The target is the Mrr N-terminal domain protein from Leptospira interrogans.

Target sequence: MSIPDFQSAMLPILKILNEKRESSTSTIRDGVAIVFKTTEQERRELLPSGKTRIFDNRVAWSITYLKMAGLIQSPKRSFYSITNEGSQFLKTNPERIDNNVLQQFESFQEKKFKTNMLQGDSLGVNEYIQTPDEMMETGYSKIRKDLAEELLNKIKSCNPYFFESIVLDLLIKLGYGGSDEKIKSNKEIK

Starting binder: QLSESVRESALEYFPFLQPQYLKLLKKSKNGGSITIAEIAKQMGDEMEAFLEVQMELEADAEEESQ

A model of the two together, with the target as the first chain:
């Protein structure tokens, strides 16, 4: 049996949470493994770096996308429950949840660019089925990193407020800053 | 506070995101419909989501290593 891609795991996860109401990440992983008949050997397979299990990484991103869409919520760290919107969506008897389906939810639209904004990418217009971690570790990011460095140099010359805002937001999320008032003020000035 | 490992992963992820925004930034400069503020918000939201996943995966690894 193969490990499911993170989009294929979304519907089973939502169904598990509809049945159990609140579940830990570990319980969700076990439920997904049952649905896809993922073996214990497959569950131990690692990303190329050797730091993270492929299965755990994919389930974690499936949960995160469902949460971004507002279909599940996290009442406390590492625990999740279905929302009213998630329950109502299941009543429509969906065959699959993928990123295209998630686009219908306003909460997801607010957190992700619509698919059509990414059309024209040199690698195609489809969303990648790999997780961010998978894309970084398979060497895909090497080519895009070179392009990103060129763009960063141009951003610094054109709009210091844009660059500063991204860097400050990143530093606050990494735990360097004690307040985010500066970031909010800069965004409002725009 | 974030661990050193999570911080390193996030700092590696930031330059990975930038090619996805190259075309959007170019469109913004050429009078496109998306603003620079919207680009900054989207990148911040993606970084936040990435951080949350890394923290969850780190917590799981620590439990197993007891």
């Amino acid at each position: 049996m193969s490990i499911p891609d993170f989009q294929s795991a979304m519907l089973p996860i939502l169904k598990i949470l509809n049945e159990k109401r609140e579940s830990s990440t570990s319980t969700i992983r076990d439920g997904v493994a049952i649905v896809f008949k993922t073996t214990e050997q497959e569950r131990r397979e690692l990303l190329p770096s050797g730091k993270t299990r492929i299965f755990d990484n994919r389930v974690a991103w499936s949960i995160t996308y469902l949460k971004m869409a507002g279909l599940i919520q996290s009442p406390k760290r590492s625990f999740y429950s279905i929302t009213n919107e998630g329950s109502q969506f299941l009543k429509t008897n969906p065959e699959r949840i993928d990123n295209n389906v998630l686009q219908q939810f306003e909460s997801f639209q607010e957190k992700k660019f619509k698919t059509n904004m990414l059309q024209g990418d040199s690698l195609g217009v489809n969303e990648y089925i790999q997780t961010p971690d998978e894309m970084m570790e398979t060497g895909y990011s090497k080519i895009r990193k070179d392009l990103a460095e060129e763009l960063l140099n141009k951003i610094k010359s054109c709009n210091p407020y844009f660059f500063e805002s991204i860097v400050l937001d990143l530093l606050i999320k990494l735990g360097y800053g004690g307040s985010d008032e500066k970031i909010k003020s800069n965004k409002e000035i725009k | 506070q974030l661990s050193e490992s999570v911080r390193e992963s996030a700092l590696e992820y930031f330059p990975f995101l930038q090619p996805q925004y190259l075309k959007l930034l170019k469109k913004s400069k050429n009078g496109g419909s998306i603003t620079i503020a919207e680009i900054a918000k989207q990148m911040g939201d993606e970084m936040e989501a990435f951080l949350e996943v890394q923290m969850e995966l780190e917590a799981d690894a620590e439990e197993e290593s007891q």

None of these binders has been made or assayed, so every structure and every effect on binding is a prediction.

## F14Y and Q18L

What happens when the binder's first helix takes F14Y and Q18L together? The mutant is a better predicted binder than the start and becomes the reference, the design that later mutants are built on and compared with. Y14 rests against target L170, as F14 did. Q18 had no stable partner, whereas L18 meets target L152. Pairing leucine with leucine plausibly buries more nonpolar surface, but the binder also shifts, and neither swap can be credited alone.

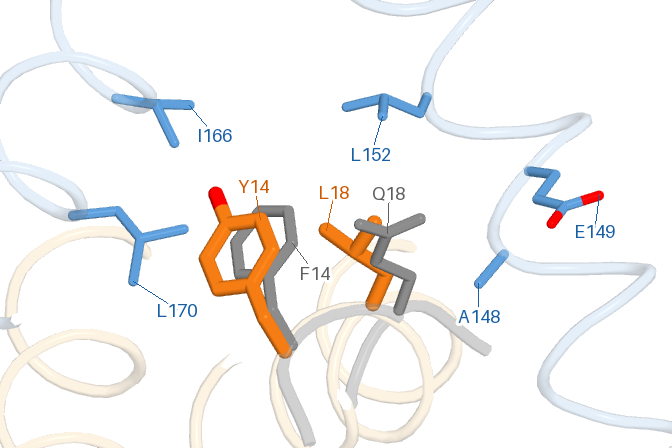
F14Y and Q18L near target L152, I166 and L170, with old side chains in gray, new ones in orange and target residues in blue. Only one of the repeated predictions is pictured each time, with dashes for its possible hydrogen bonds; a bond that most other predictions lack is treated as absent in the text.

## K27R

Does it matter which positive residue sits at binder position 27, in the first helix? With K27R, predicted affinity is essentially unchanged, and the reference keeps its lysine. K27 only grazes target M117, while arginine donates a hydrogen bond to that residue's backbone. The new bond may gain little over those both partners could make with water.

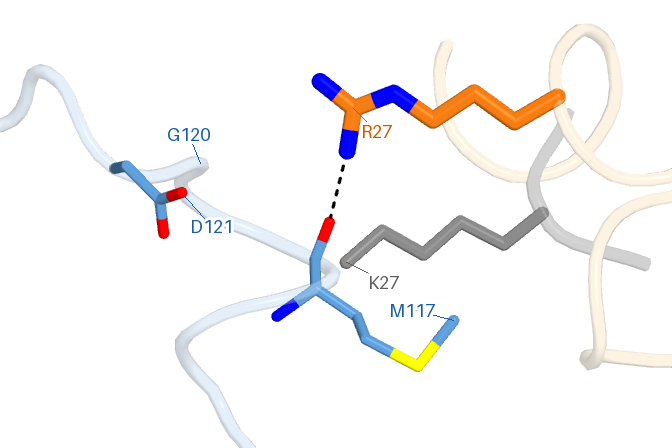
K27R beside target M117, G120 and D121.

## I34V and F50L

What follows from I34V in the binder's loop and F50L in its second helix? Predicted affinity falls sharply, and both swaps are dropped. The mutant has no reliable placement on the target. In the reference, I34 makes no lasting contact, while F50 lies against target W61. That makes the lost aromatic ring the likelier cause, although I34 could matter to the binder's own fold.

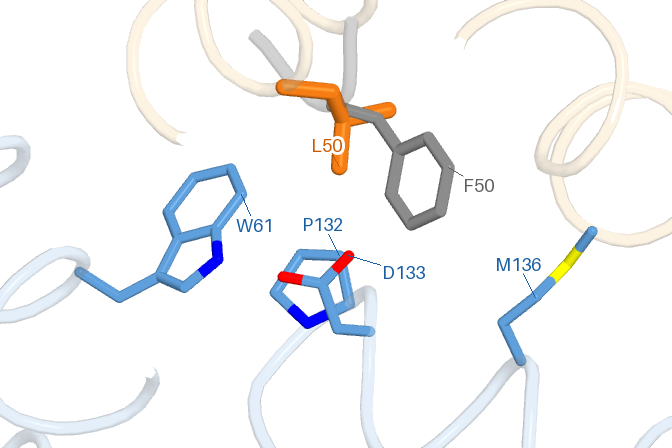
F50L with target W61, P132, D133 and M136.

## L22M

How does methionine compare with leucine in the first helix? L22M is predicted to bind about as well as the reference and is not kept. The binder repositions, and residue 22 exchanges target L151 for I155. One hydrophobic contact replaces another, which may explain the even result.

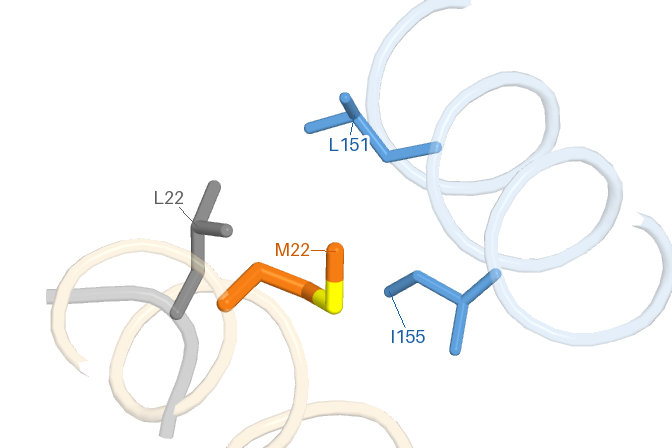
L22M next to target L151 and I155.

## E46D and E52P

What do E46D and E52P do to the second helix? This mutant is a far poorer predicted binder and is discarded. Binder E46 and E52 had formed salt bridges with target K112 and K67, respectively, and now no dependable complex emerges. Aspartate keeps the charge but shortens the reach. Proline removes the charge and lacks the backbone NH that a helix needs for hydrogen bonding. Proline looks the more disruptive, but the two are not separated.

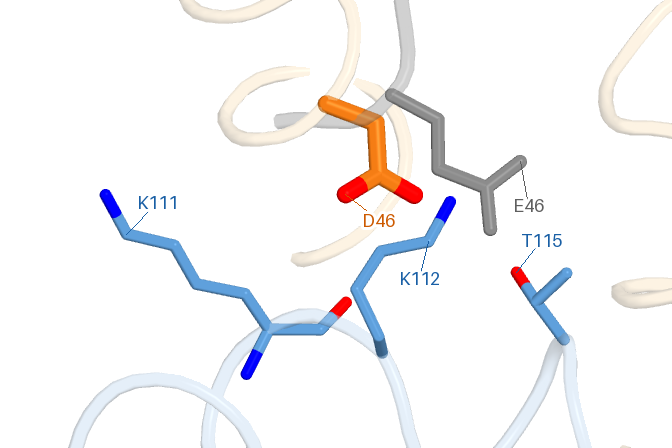
E46D near target K111, K112 and T115, with the mutant overlaid on the reference's pose.

## F50V

What if binder position 50 changes by itself? F50V is predicted to diminish binding greatly, so phenylalanine stays. The reference has F50 against target W61, and the mutant cannot be placed with any certainty. Valine is much smaller, has no ring to lay against tryptophan, and is less suited to a helix. With only one swap involved, this is direct evidence that the modelled interface depends on position 50.

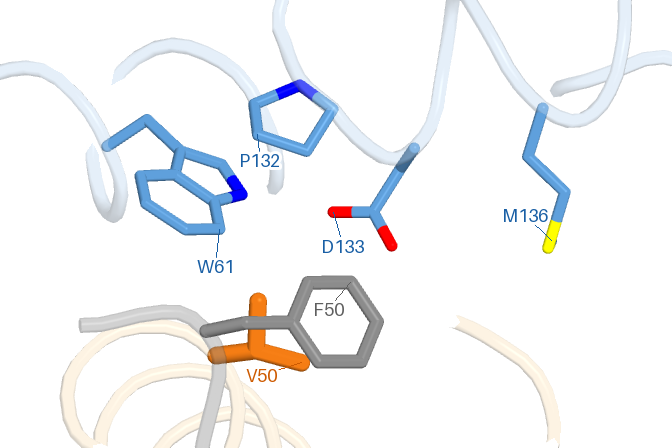
F50V with target W61, P132, D133 and M136.

## L2P and L57A

How does the binder fare with L2P in its N-terminal loop and L57A in its second helix? It is inferior by the score, and the reference stands. P2 still touches target L174, as L2 did. L57, however, had nestled among target T52, D56, N57 and A60, and alanine holds on to none of them. The binder moves, and its D60 stops packing against target R29. Lost bulk at 57 is the more natural explanation, though proline may contribute.

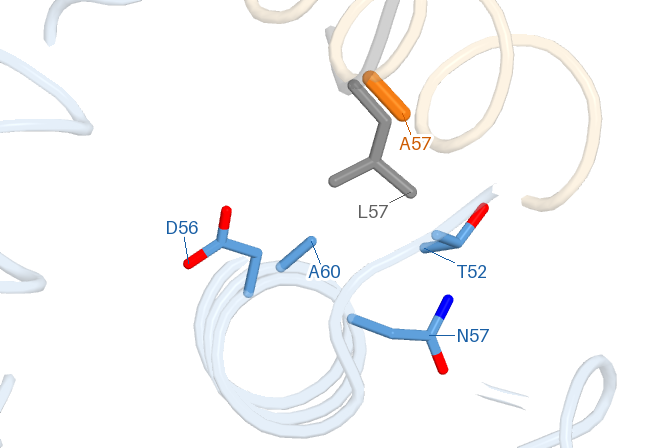
L57A among target T52, D56, N57 and A60.

## K23M, L51E and M55K

What comes of K23M in the first helix, combined with L51E and M55K in the second? The mutant is predicted to bind much worse, and none of the swaps survives. Its position on the target is uncertain. Previously, binder K23 leaned on target L118, L51 on K173 and L174, and M55 only brushed R77. A charge at 51 could be costly next to a leucine, and lysine at 55 could repel the arginine, but the blame cannot be apportioned.

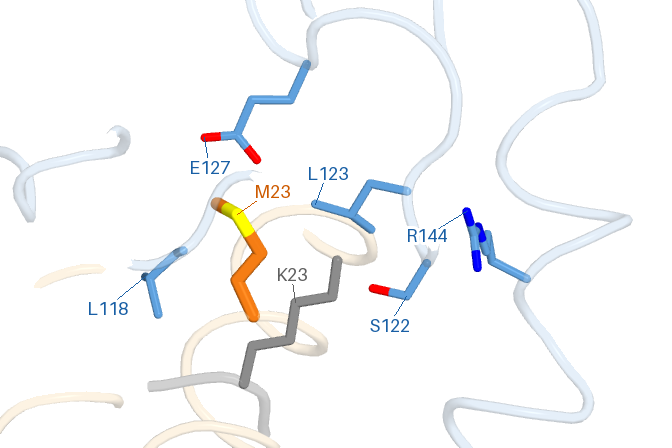
K23M near target L118, E127 and R144.

## L18M

Does binder position 18 distinguish between two hydrophobic side chains? L18M leaves predicted affinity about level, and leucine is retained. Methionine gives up the contact with target L152 and just skims I166. Since this costs nothing evident, the L152 contact seems dispensable, a reason for caution in crediting it with the earlier gain.

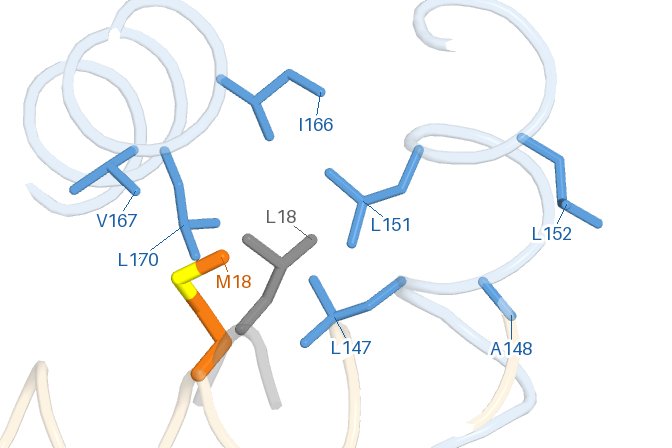
L18M near target L152, I166 and L170.

## E56M

What happens when E56M takes a charge off the second helix? Predicted affinity rises, and this mutant becomes the reference. Binder E56 had hydrogen-bonded to target T25 and S78. M56 still lies against T25 and now reaches A60 and I63, both on a target helix. Elsewhere, binder E62 gains a salt bridge with target R77. A flexible nonpolar chain probably suits this patch better than a carboxylate, which is costly to pull out of water even when it finds hydrogen bonds.

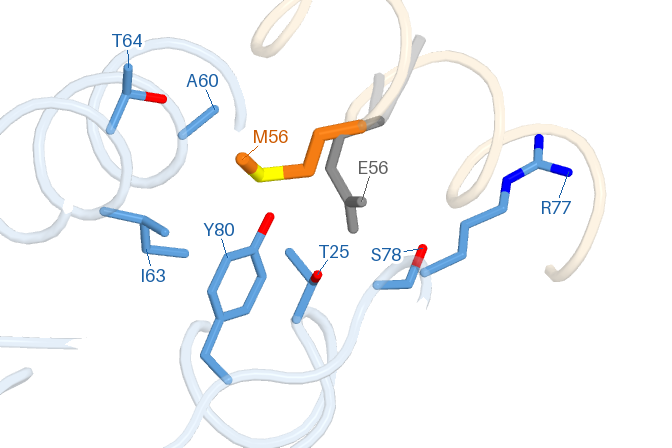
E56M with target T25, A60, I63 and S78.

## F16Y, P19G and K23E

How do F16Y, P19G and K23E play out in the first helix? Together they are predicted to boost binding, and all three enter the reference. Y16 keeps the contacts of F16 with target M135 and M136, but not Y140. P19 had pressed on target R144 and L147, whereas G19 hardly reaches I143. K23 was only faintly touching target L118, and E23 has no regular partner.

In the second helix, binder E46 and A49 settle against target F113, while Q42 leaves K114 and E46 loses its salt bridge with K112. The swapped residues' own contacts do not explain the gain. Removing proline may let the helix adjust, but no mutant tests that alone.

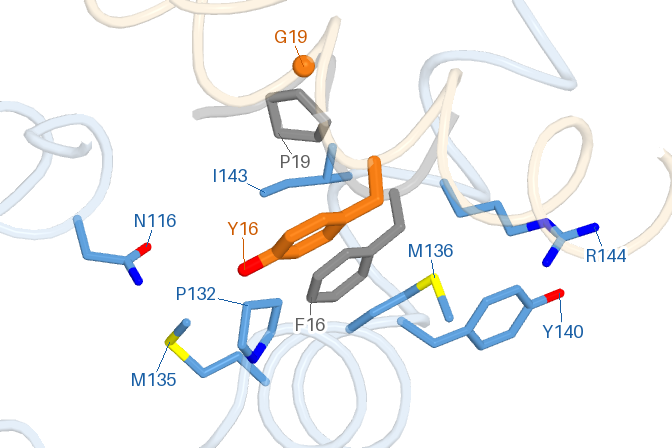
F16Y and P19G near target M135, M136, Y140, I143 and R144.

## A40K

What does a longer side chain do at position 40, in the second helix? A40K makes no appreciable difference to predicted binding and is left out. Alanine had no consistent contact, and lysine extends to target S165. Touching a small polar residue probably buries too little surface to matter.

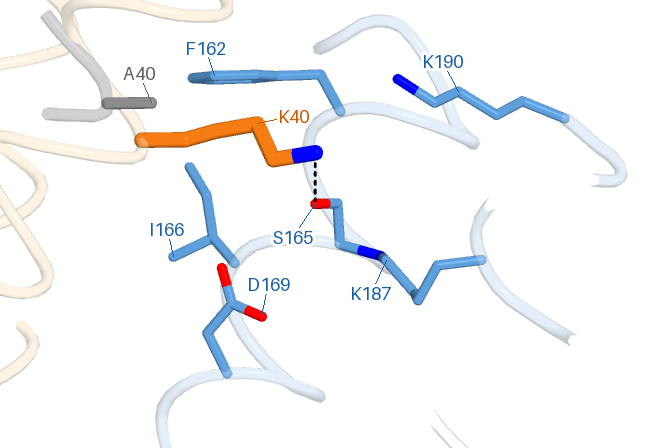
A40K near target F162, S165 and D169.

## F50L and M56I

How does the second helix respond to F50L with M56I? The mutant is far inferior by the score, and both swaps are rejected. L50 still meets target W61, and I56 keeps the methionine's contacts with T25, A60 and I63 while adding Y80. But the binder sits differently. Its E52 gains contact with target T64 and a hydrogen bond to Y80, and its E58 pairs with R77. Meanwhile, binder Y13 leaves target P132, Q54 loses its hydrogen bond to D133, and L57 leaves A60.

Every mutant lacking F50 has fared badly, which suggests that touching W61 is not enough without the ring. The stiffer, branched isoleucine may share responsibility.

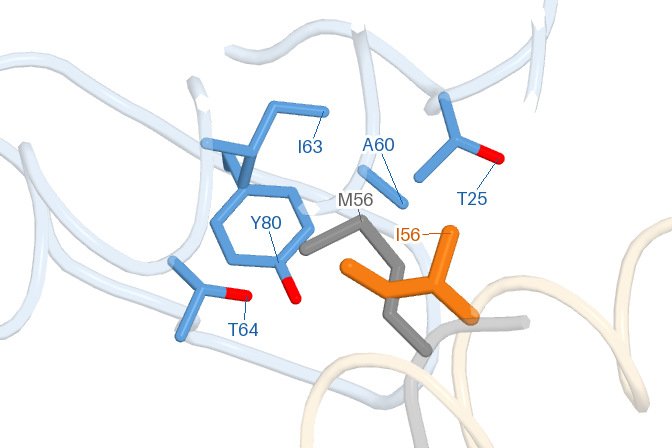
M56I with target T25, A60, I63 and Y80.

## R7Q, Q20K and K27R

What is the effect of R7Q, Q20K and K27R, all in the first helix? The result is a poorer predicted binder, so the reference is unchanged. R7 lay against target L174 and Y176, while Q7 keeps only Y176 and hydrogen-bonds to it. Q20 scarcely met target I143, but K20 contacts M117 and bonds to the backbone of K114. Position 27, previously free, now touches target L118 and forms a salt bridge with D121.

The binder shifts, and its L11 loses target L174. The new polar contacts may come at the expense of hydrophobic packing, though no single swap is shown to be at fault.

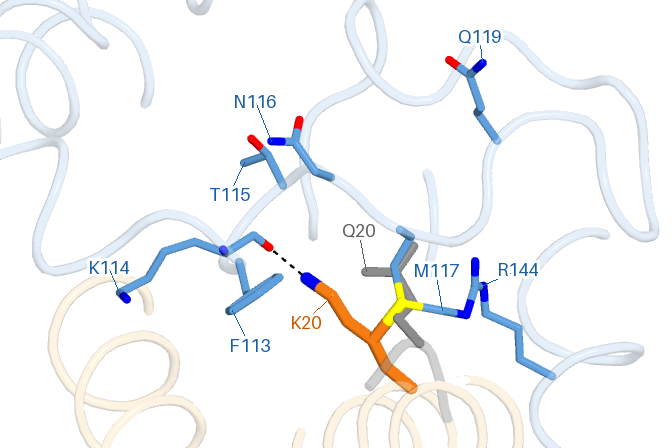
Q20K near target K114, M117 and R144.

## L22G

What if binder position 22 has no side chain at all? L22G is predicted to bind worse and is set aside. Neither leucine nor glycine holds a target contact here, yet the binder moves. Its Y14 gains target V167, but R7 loses Y176, L11 loses L174, and K41 loses its hydrogen bond to the backbone of E110. Methionine was tolerated earlier, so this position may need a bulky, helix-friendly residue to support the binder's own structure.

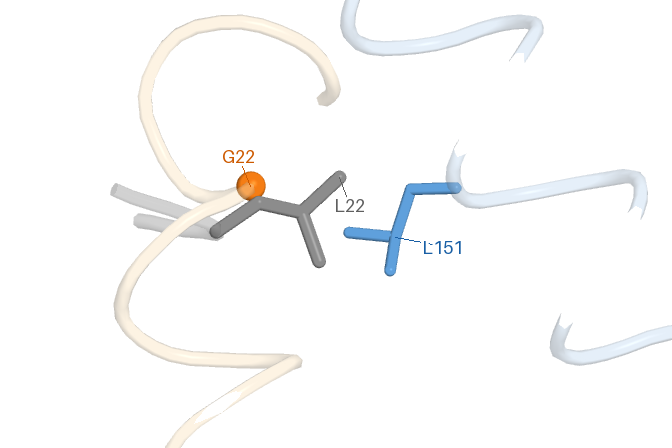
L22G beside target L151.

## R7Q

What does R7Q do on its own? Predicted affinity holds roughly steady, and the reference keeps arginine. Q7 lets go of target L174 and Y176, the binder shifts, and its L11 again leaves L174. Those contacts therefore seem expendable, weakening the packing explanation for the R7Q, Q20K and K27R mutant. Because K27R alone was also neutral, albeit in an earlier reference, suspicion falls on Q20K or on the combination.

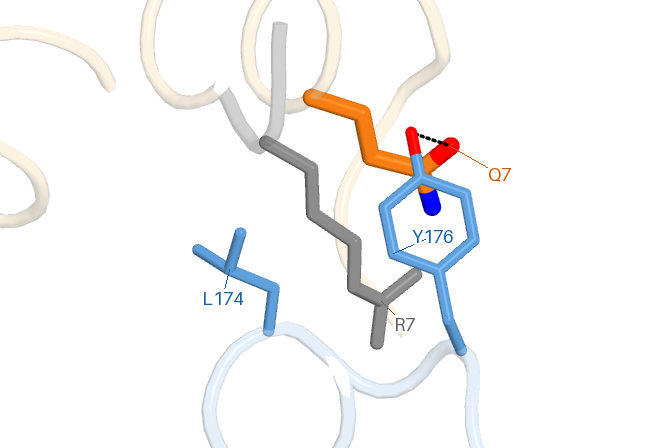
R7Q with target L174 and Y176.

## What the target asks of a binder

The best design carries F14Y, F16Y, Q18L, P19G, K23E and E56M. It is a far better predicted binder than the start, and its interface is modelled with confidence.

Final binder: QLSESVRESALEYYPYLLGQYLELLKKSKNGGSITIAEIAKQMGDEMEAFLEVQMMLEADAEEESQ

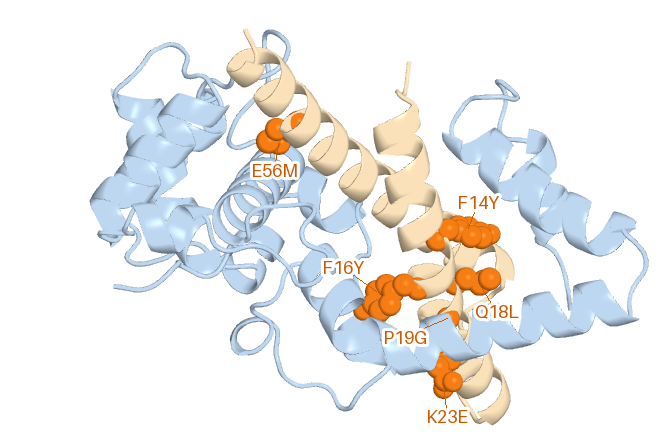
The final complex, with the target in pale blue, the binder in pale orange and side chains that differ from the start as orange spheres.

The predictions favor a second helix with phenylalanine at 50 against target W61 and methionine at 56 against T25, A60 and I63. Single swaps support both choices. Less directly, they favor leucine at 57, beside target D56 and A60, and leucine at 51. Acidic binder residues line this face, with E48 pairing with target K111, E52 with K67, E62 with R77, and D60 and E64 with R29, although none is tested alone.

On the first helix, the favored design has tyrosines at 13 and 16 around target M136 and at 14 against L170. Positions 18 and 22 accept leucine or methionine, and 7, 27 and 40 tolerate the swaps tried singly. The predictions argue against shrinking F50 or placing glycine at 22 and, more tentatively, against proline at 52, alanine at 57, a charge at 51 or lysine at 20. They give little reward for simply adding polar contacts, and favor nonpolar side chains that fit the surface around target W61.